Design review of a nanobody against a bacterial GIY-YIG domain-containing protein

The site on this bacterial GIY-YIG domain-containing protein posed a mixed chemical problem. A strand offered backbone hydrogen bonds and acidic side chains, interspersed with and flanked by hydrophobic residues, so a binder had to satisfy polar groups while covering oily surface. All structures here, and all reported gains, losses and neutral effects, are computational estimates rather than measurements.

Target sequence: MAAKSKPAGKKDKSAPWMLYLLRCTDLSLYTGITNNLARRFQMHQNGKASRYTRTRRPVELCYSEICGSRAQALVRECAVKAYSREKKEKLILAPQHRPASPATARTPSF

Starting nanobody: DVQLQASGGGSVQAGGSLRLSCVASQNVSSFLYIGWYRQVPGSQRERVALIQGGRTDYAGSVEGRFTISRDNAKNSIYLQMNNLKPEDSAVYYCRAIYDGSYWGQGTQVTVSS

Co-folded model of the target and the binder:
């Protein structure tokens, strides 16, 4: 019987939360967050994710950024939903951007 | 974290062909989005071609002349550019979406009249 105590700590990898943008068939942009982008994107294409995108399929995944925790993603979602269309389009074309970490005052190393 | 290395640019006469390559640091079959963009100085990047969910799409200005593809065995993304025109001159960038959005370094394409 080798049923010993399970490893504790951060070895249980939860996926980071991401903010993403979809371009819909009517060219509108949808903002969302998820911790499983592949699954959520497929749900949108299958009409199972939101009423907004269901009627505007096919959708294009045109942007994603890693936010970290769910709380960080919610804050980022709120900010991005408030962007103008022009600002969202600039975000889509920008290099990947993440909130700065104060841990070492260096660029992200992950 | 995804690294992308674009290559294959160069100079060519109008009507000629080039093939751009983009080698990825991880399996390209896992990408949710694969695209090629181009940029002329003073303008924003514009999408030229994409693959997403088994579908392809092209900018109208290149449709019928450019072909995007991937080779999972070589971890590579390609843009075959035929019947090149001076208006196609630009820096070309590959792009992928996996858990974030990632860009390759640009490769210059110059088409002479």
């Amino acid at each position: 019987m080798a049923a010993k105590s399970k490893p504790a700590g951060k070895k249980d990898k939860s996926a980071p939360w991401m903010l993403y943008l979809l371009r819909c068939t009517d060219l509108s942009l949808y903002t969302g967050i998820t911790n499983n982008l592949a699954r959520r994107f497929q749900m949108h294409q299958n009409g199972k994710a939101s009423r907004y995108t269901r009627t505007r399929r096919p959708v294009e995944l045109c942007y994603s950024e890693i936010c970290g925790s769910r709380a960080q993603a919610l804050v980022r979602e709120c900010a991005v939903k408030a962007y103008s269309r022009e600002k969202k389009e600039k975000l889509i074309l920008a290099p990947q951007h993440r909130p700065a970490s104060p841990a070492t005052a260096r660029t992200p190393s992950f | 974290d995804v690294q992308l290395q674009a290559s294959g640019g160069g100079s060519v006469q109008a009507g000629g062909s080039l093939r751009l390559s983009c080698v990825a640091s991880q399996n390209v079959s896992s990408f949710l989005y694969i695209g090629w963009y181009r940029q002329v100085p003073g303008s924003q990047r514009e999408r030229v071609a994409l693959i997403q969910g088994g579908r392809t799409d092209y900018a109208g200005s290149v449709e019928g002349r450019f072909t995007i593809s991937r080779d999972n065995a070589k971890n590579s993304i390609y843009l075959q550019m035929n019947n090149l025109k001076p208006e196609d001159s630009a820096v070309y960038y590959c792009r992928a979406i996996y858990d974030g959005s990632y860009w390759g370094q640009g490769t210059q394409v110059t088409v002479s009249s």

Residues are numbered sequentially along each chain, without an antibody numbering scheme. In the starting model, the binder's CDR3 ran along target L61 to S64, CDR1 met target L37, A38 and L61, and CDR2 met target F41, E60 and L61. Framework residues reached target E60 and L93 to P95. Each trial mutated the running best and was compared with it.

In trial 1, D99F/Y102D was predicted to impair binding severely. In CDR3, binder D99 had hydrogen bonded through its backbone to target S64, while Y102 had only grazed target I66. The variant could not be docked with confidence, so its contacts were unknown and neither mutation could be blamed alone.

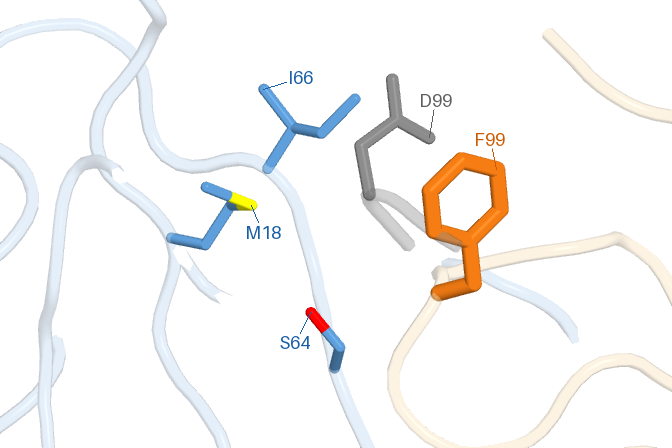
D99F laid onto the earlier design's pose near target M18, S64 and I66, with the old side chain gray, the new one orange and target residues blue. Here and below, any dashes link polar atoms that lie close in one sampled model; the text follows the consensus of the predictions, so the two can differ.

Upon L32P in trial 2, the complex was predicted to form about as readily. The CDR1 leucine had rested against target L37, A38 and L61, and proline kept the last two. Small gains elsewhere, including binder Y33 against target L61, may have offset the loss. The starting design remained the running best.

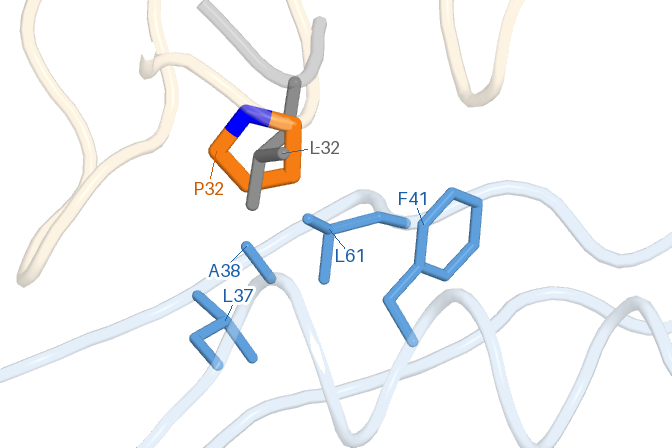
L32P with target L37, A38, F41 and L61.

Under G100R in trial 3, the computed affinity moved upward. The CDR3 glycine had scarcely reached target S64 and E65, whereas arginine lay against E65 and I66. A long side chain presumably covered surface that glycine had left bare, although no salt bridge to E65 appeared. G100R was carried forward.

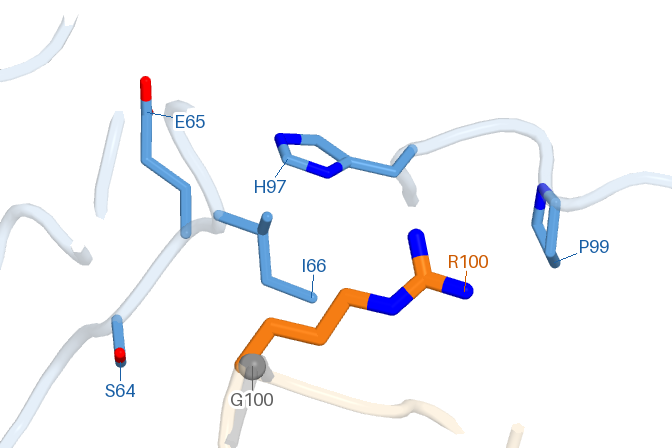
G100R, with the old binder laid onto the new pose, near target S64, E65, I66, H97 and P99.

In trial 4, R55Q appeared to have little effect on predicted binding. The CDR2 arginine had brushed target Q45 and P58, and glutamine brushed only Q45. This peripheral position seemed to contribute little with either side chain, and the mutation was not kept.

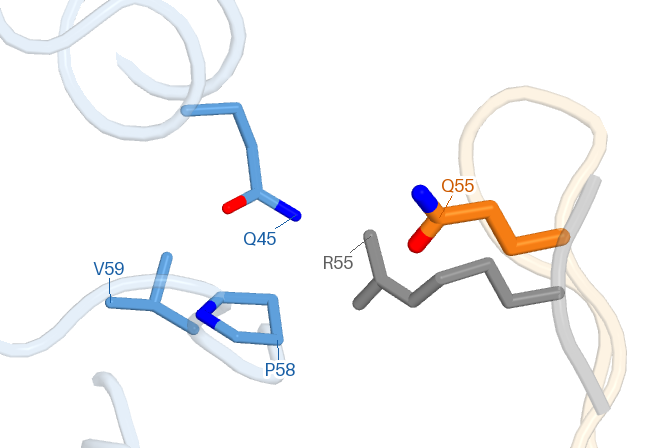
R55Q with target Q45, P58 and V59.

Trial 5 modified the binder through R100K, and its modelled affinity held steady. Lysine lay against target E65 and I66 just as arginine had, suggesting that the guanidinium group was not needed. A framework contact between binder R45 and target P95 dropped out at no evident cost. Arginine stayed.

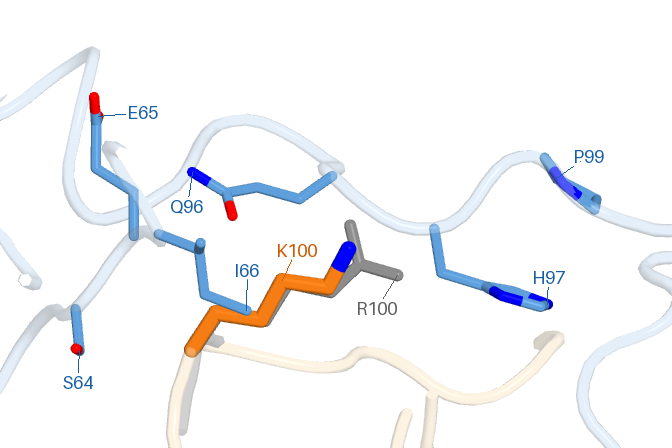
R100K with target S64, E65, I66, Q96, H97 and P99.

In trial 6, R100Q was expected to make little or no difference to binding. Glutamine also preserved the contacts with target E65 and I66. Because it is uncharged, the earlier gain over glycine more likely came from covering these residues than from attraction to the glutamate. The running best was unchanged.

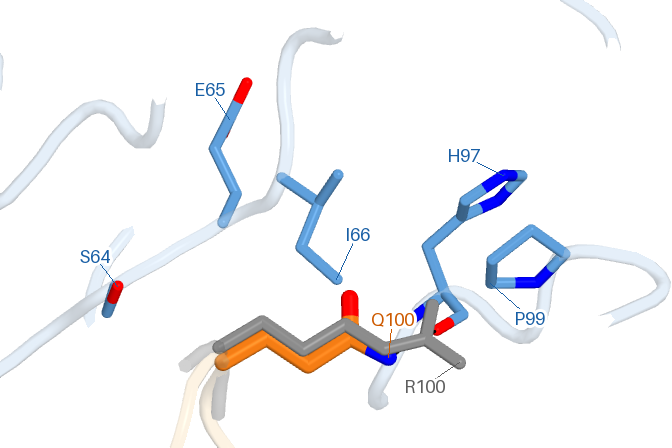
R100Q with target S64, E65, I66, H97 and P99.

Upon Y98D/R100I in trial 7, the complex was predicted to form far less readily. Binder Y98 in CDR3 had been in marginal contact with target L37, and the aspartate instead formed a salt bridge with target R98. Isoleucine kept target E65 and I66 and added Q96, H97 and R98. Elsewhere, the binder's N-terminus met target H97 and R98, framework contacts shifted, and binder Q52 lost its packing against target L61. The added contacts did not explain so large a loss, and the two effects could not be separated. Both mutations were dropped.

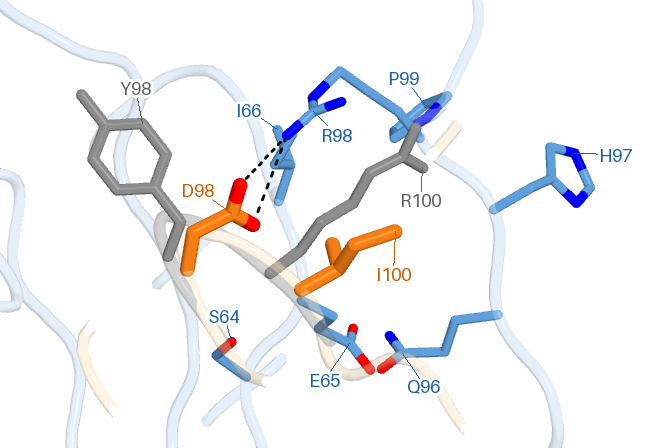
Y98D/R100I with target S64, E65, I66, Q96, H97, R98 and P99.

Under R95L in trial 8, the computed affinity dropped sharply. This CDR3 arginine had hydrogen bonded to the backbones of target C62 and I92, bridging the strand and a helix. The leucine variant had no reliable placement on the target. A leucine side chain cannot donate hydrogen bonds to carbonyls, so loss of that bridge was the likely cause. R95 was retained.

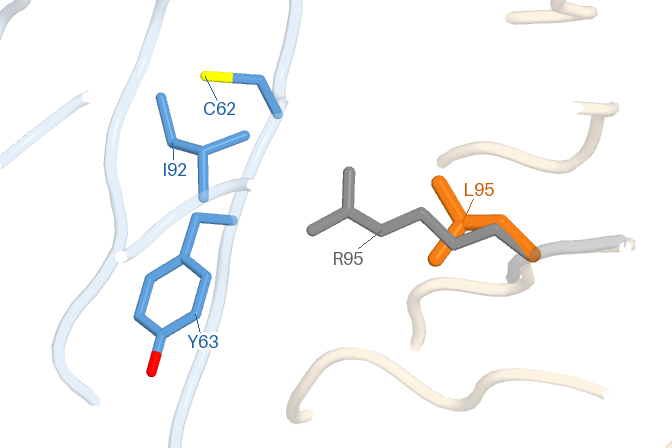
R95L laid onto the earlier design's pose near target C62, Y63 and I92.

In trial 9, L50R/Y98V appeared to improve predicted binding. The CDR2 leucine had hardly reached target E60, but arginine lay against it and formed a salt bridge, joining the one from binder R47. Valine, like the tyrosine before it, only skimmed target L37. Binder R100 also came close to the like charge of target R98. The salt bridge was a plausible benefit, but neither mutation was tested alone. Both were carried forward.

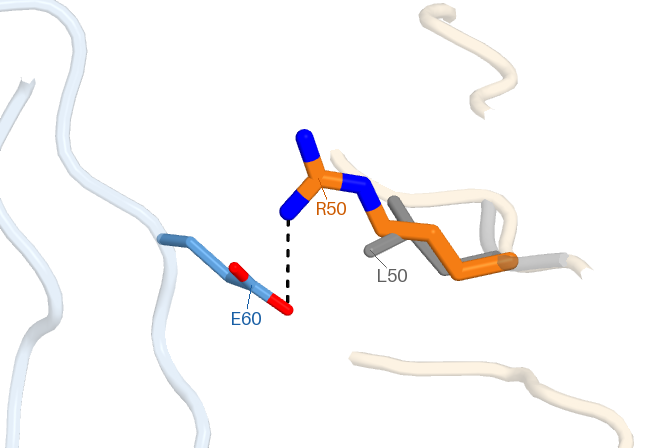
L50R with target E60.

Trial 10 modified the binder through D99W, and its modelled affinity fell steeply. Aspartate had made the backbone hydrogen bond to target S64, whereas the tryptophan variant gave no trustworthy complex. A large ring may have been hard to accommodate while the loop stayed aligned with the target strand. D99 stayed.

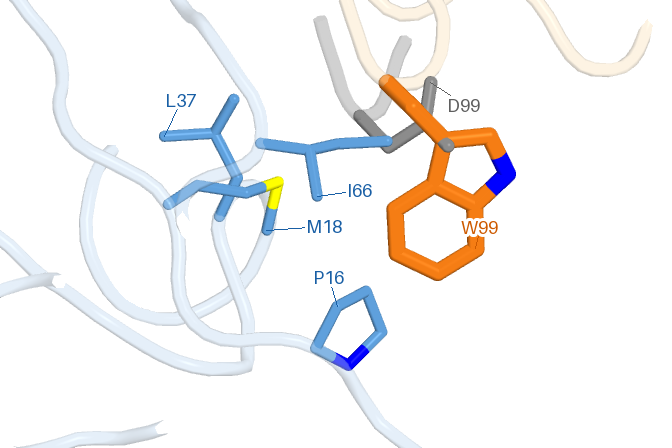
D99W with target P16, M18, L37 and I66.

In trial 11, S101T was predicted to improve binding. Threonine kept both of serine's hydrogen bonds to the backbone of target S64, including the backbone-to-backbone one, and binder R100 was no longer close to target R98. Relief of that repulsion may have helped, as may threonine's preference for an extended backbone. S101T joined the running best.

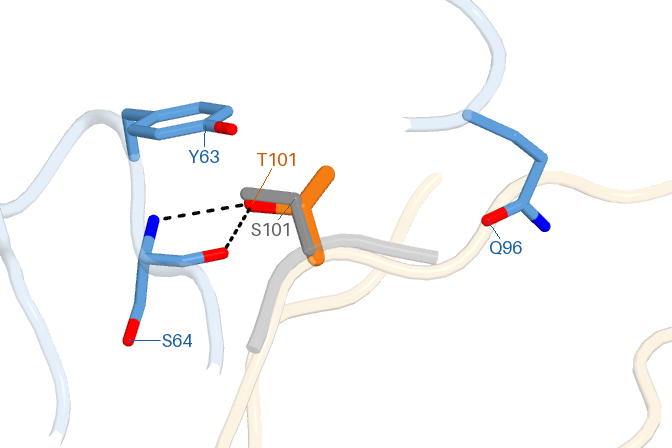
S101T with target Y63, S64 and Q96.

Upon D99Y in trial 12, the complex was predicted to form less readily. Tyrosine kept the backbone hydrogen bond to target S64 and added contact with I66, so the contacts did not explain the decline. Every design with an aromatic residue here had fared worse, suggesting that aspartate's small size or its charge suited the loop. The mutation was dropped.

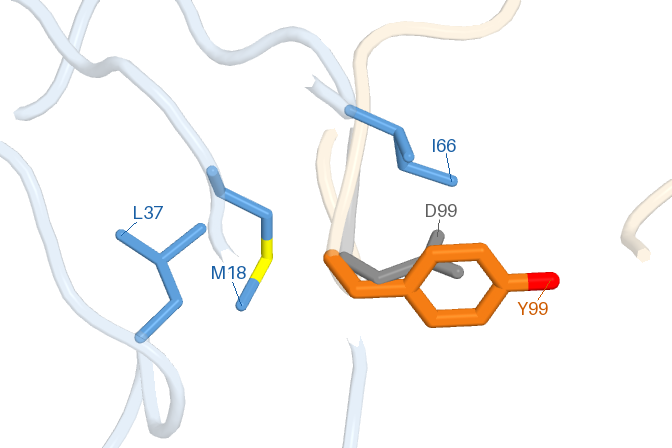
D99Y with target M18, L37 and I66.

Under R50H in trial 13, the computed affinity hardly moved. Histidine gave up the salt bridge and most of the contact with target E60, while binder T101 gained contact with target Y63. The salt bridge was therefore apparently dispensable, which cautioned against crediting it with the gain in trial 9. Arginine was kept.

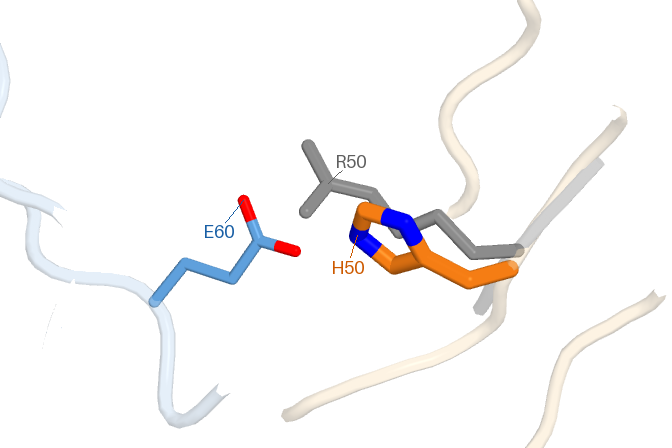
R50H with target E60.

In trial 14, Y33I appeared to impair predicted binding. The CDR1 tyrosine had lightly touched target E60 and L61, and isoleucine settled against L61. Binder Q52 traded its packing against L61 for a hydrogen bond to the backbone of target V59, but the same shift had occurred harmlessly in trials 2 and 4. The contacts left the loss unexplained, though the ring may have supported the neighboring loops. Y33 stayed.

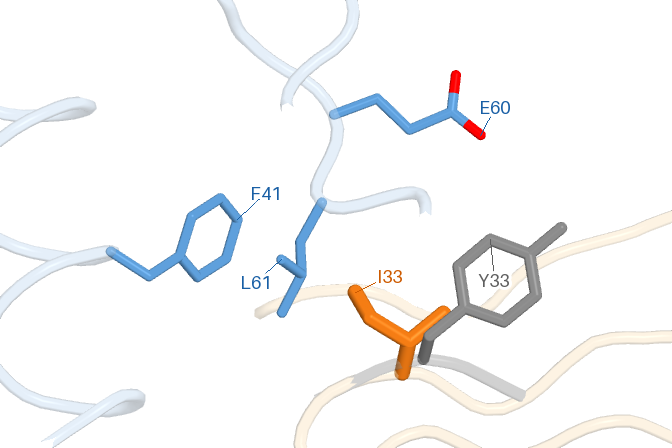
Y33I with target F41, E60 and L61.

Trial 15 modified the binder through I97T, and its modelled affinity fell a long way. The CDR3 isoleucine had spanned target L61, C62 and Y63, while threonine reached only L61. The smaller, more polar side chain presumably left a hydrophobic patch at the center of the site poorly covered. Isoleucine was retained.

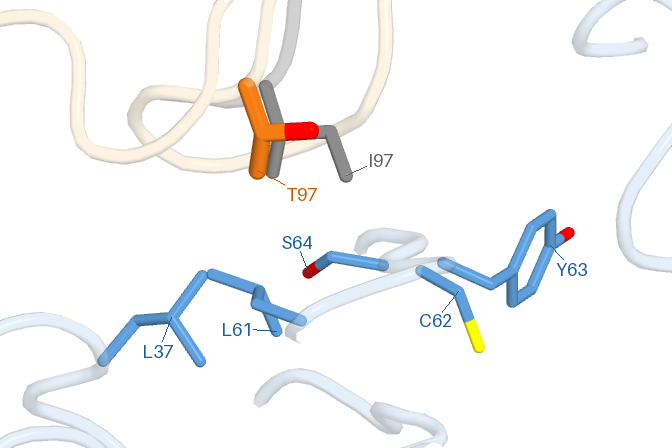
I97T with target L37, L61, C62, Y63 and S64.

In trial 16, R50L/R100L was expected to impair binding severely. Binder L50 remained against target E60 without the salt bridge. Binder L100 kept target E65 and I66 and added Q96, which binder T101 also reached. Neither mutation was isolated, though histidine had shown that the salt bridge could go with little effect. As in trial 7, a branched hydrophobic residue at position 100 accompanied a large loss, possibly because it suited the polar surroundings poorly. Neither was kept.

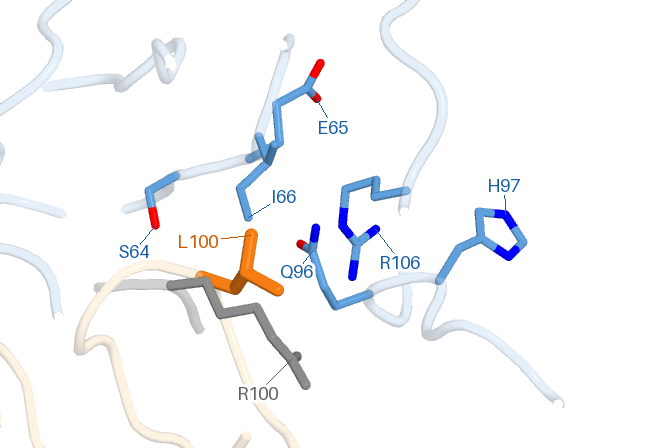
R100L with target S64, E65, I66, Q96, H97 and R106.

Upon Q52L in trial 17, the complex was predicted to form less readily. The CDR2 glutamine had lain against target F41, E60 and L61 and hydrogen bonded to the L61 backbone. Leucine kept only F41 and E60, and binder R50 lost its packing against E60. The missing hydrogen bond was the likeliest cause, since packing against L61 had been lost in neutral trials too. Q52 stayed.

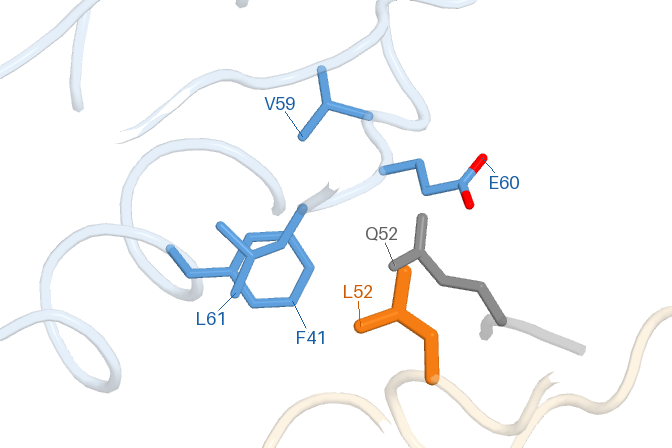
Q52L with target F41, V59, E60 and L61.

The best design overall came from trial 11 and carried L50R/Y98V/G100R/S101T. Its interface was modelled with confidence, and it was predicted to bind far better than the starting nanobody.

Final nanobody: DVQLQASGGGSVQAGGSLRLSCVASQNVSSFLYIGWYRQVPGSQRERVARIQGGRTDYAGSVEGRFTISRDNAKNSIYLQMNNLKPEDSAVYYCRAIVDRTYWGQGTQVTVSS

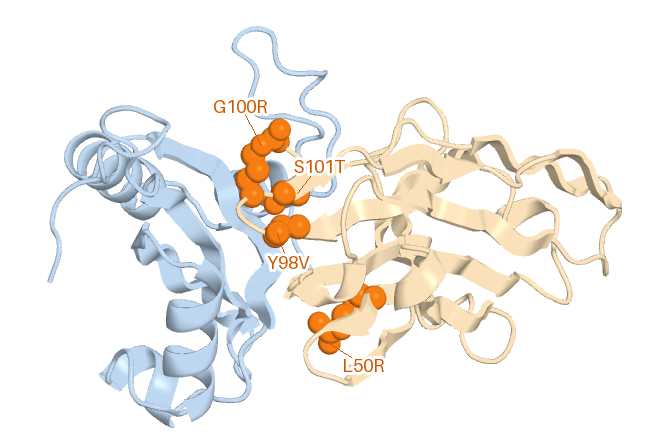
The whole final complex, with the target pale blue, the binder pale orange and side chains that differ from the start as orange spheres.

The predictions favored a binder anchored along target E60 to I66. At its core, they favored an arginine at binder position 95 to bridge the backbones of target C62 and I92, a hydrophobic isoleucine at 97 to cover target L61 to Y63, and a glutamine at 52 to hydrogen bond to the target L61 backbone. Along target S64 to I66, they favored aspartate at 99, threonine over serine at 101, and a long polar side chain at 100, whether arginine, lysine or glutamine. Arginine or histidine served at 50 beside target E60, with valine at 98, and tyrosine was preferred to isoleucine at 33. Binder positions 32 and 55 tolerated the changes tried, while the framework contacts of Y37, R47 and W103 were never tested by mutation.

The predictions argued against aromatic residues at binder position 99, leucine in place of the hydrogen bond donors at 52 and 95, and a smaller polar residue at 97. Branched hydrophobic residues at 100 and aspartate at 98 or 102 were also suspect, though seen only in double mutants. Extra contacts toward target Q96 to R98 gave no assurance of better predicted binding.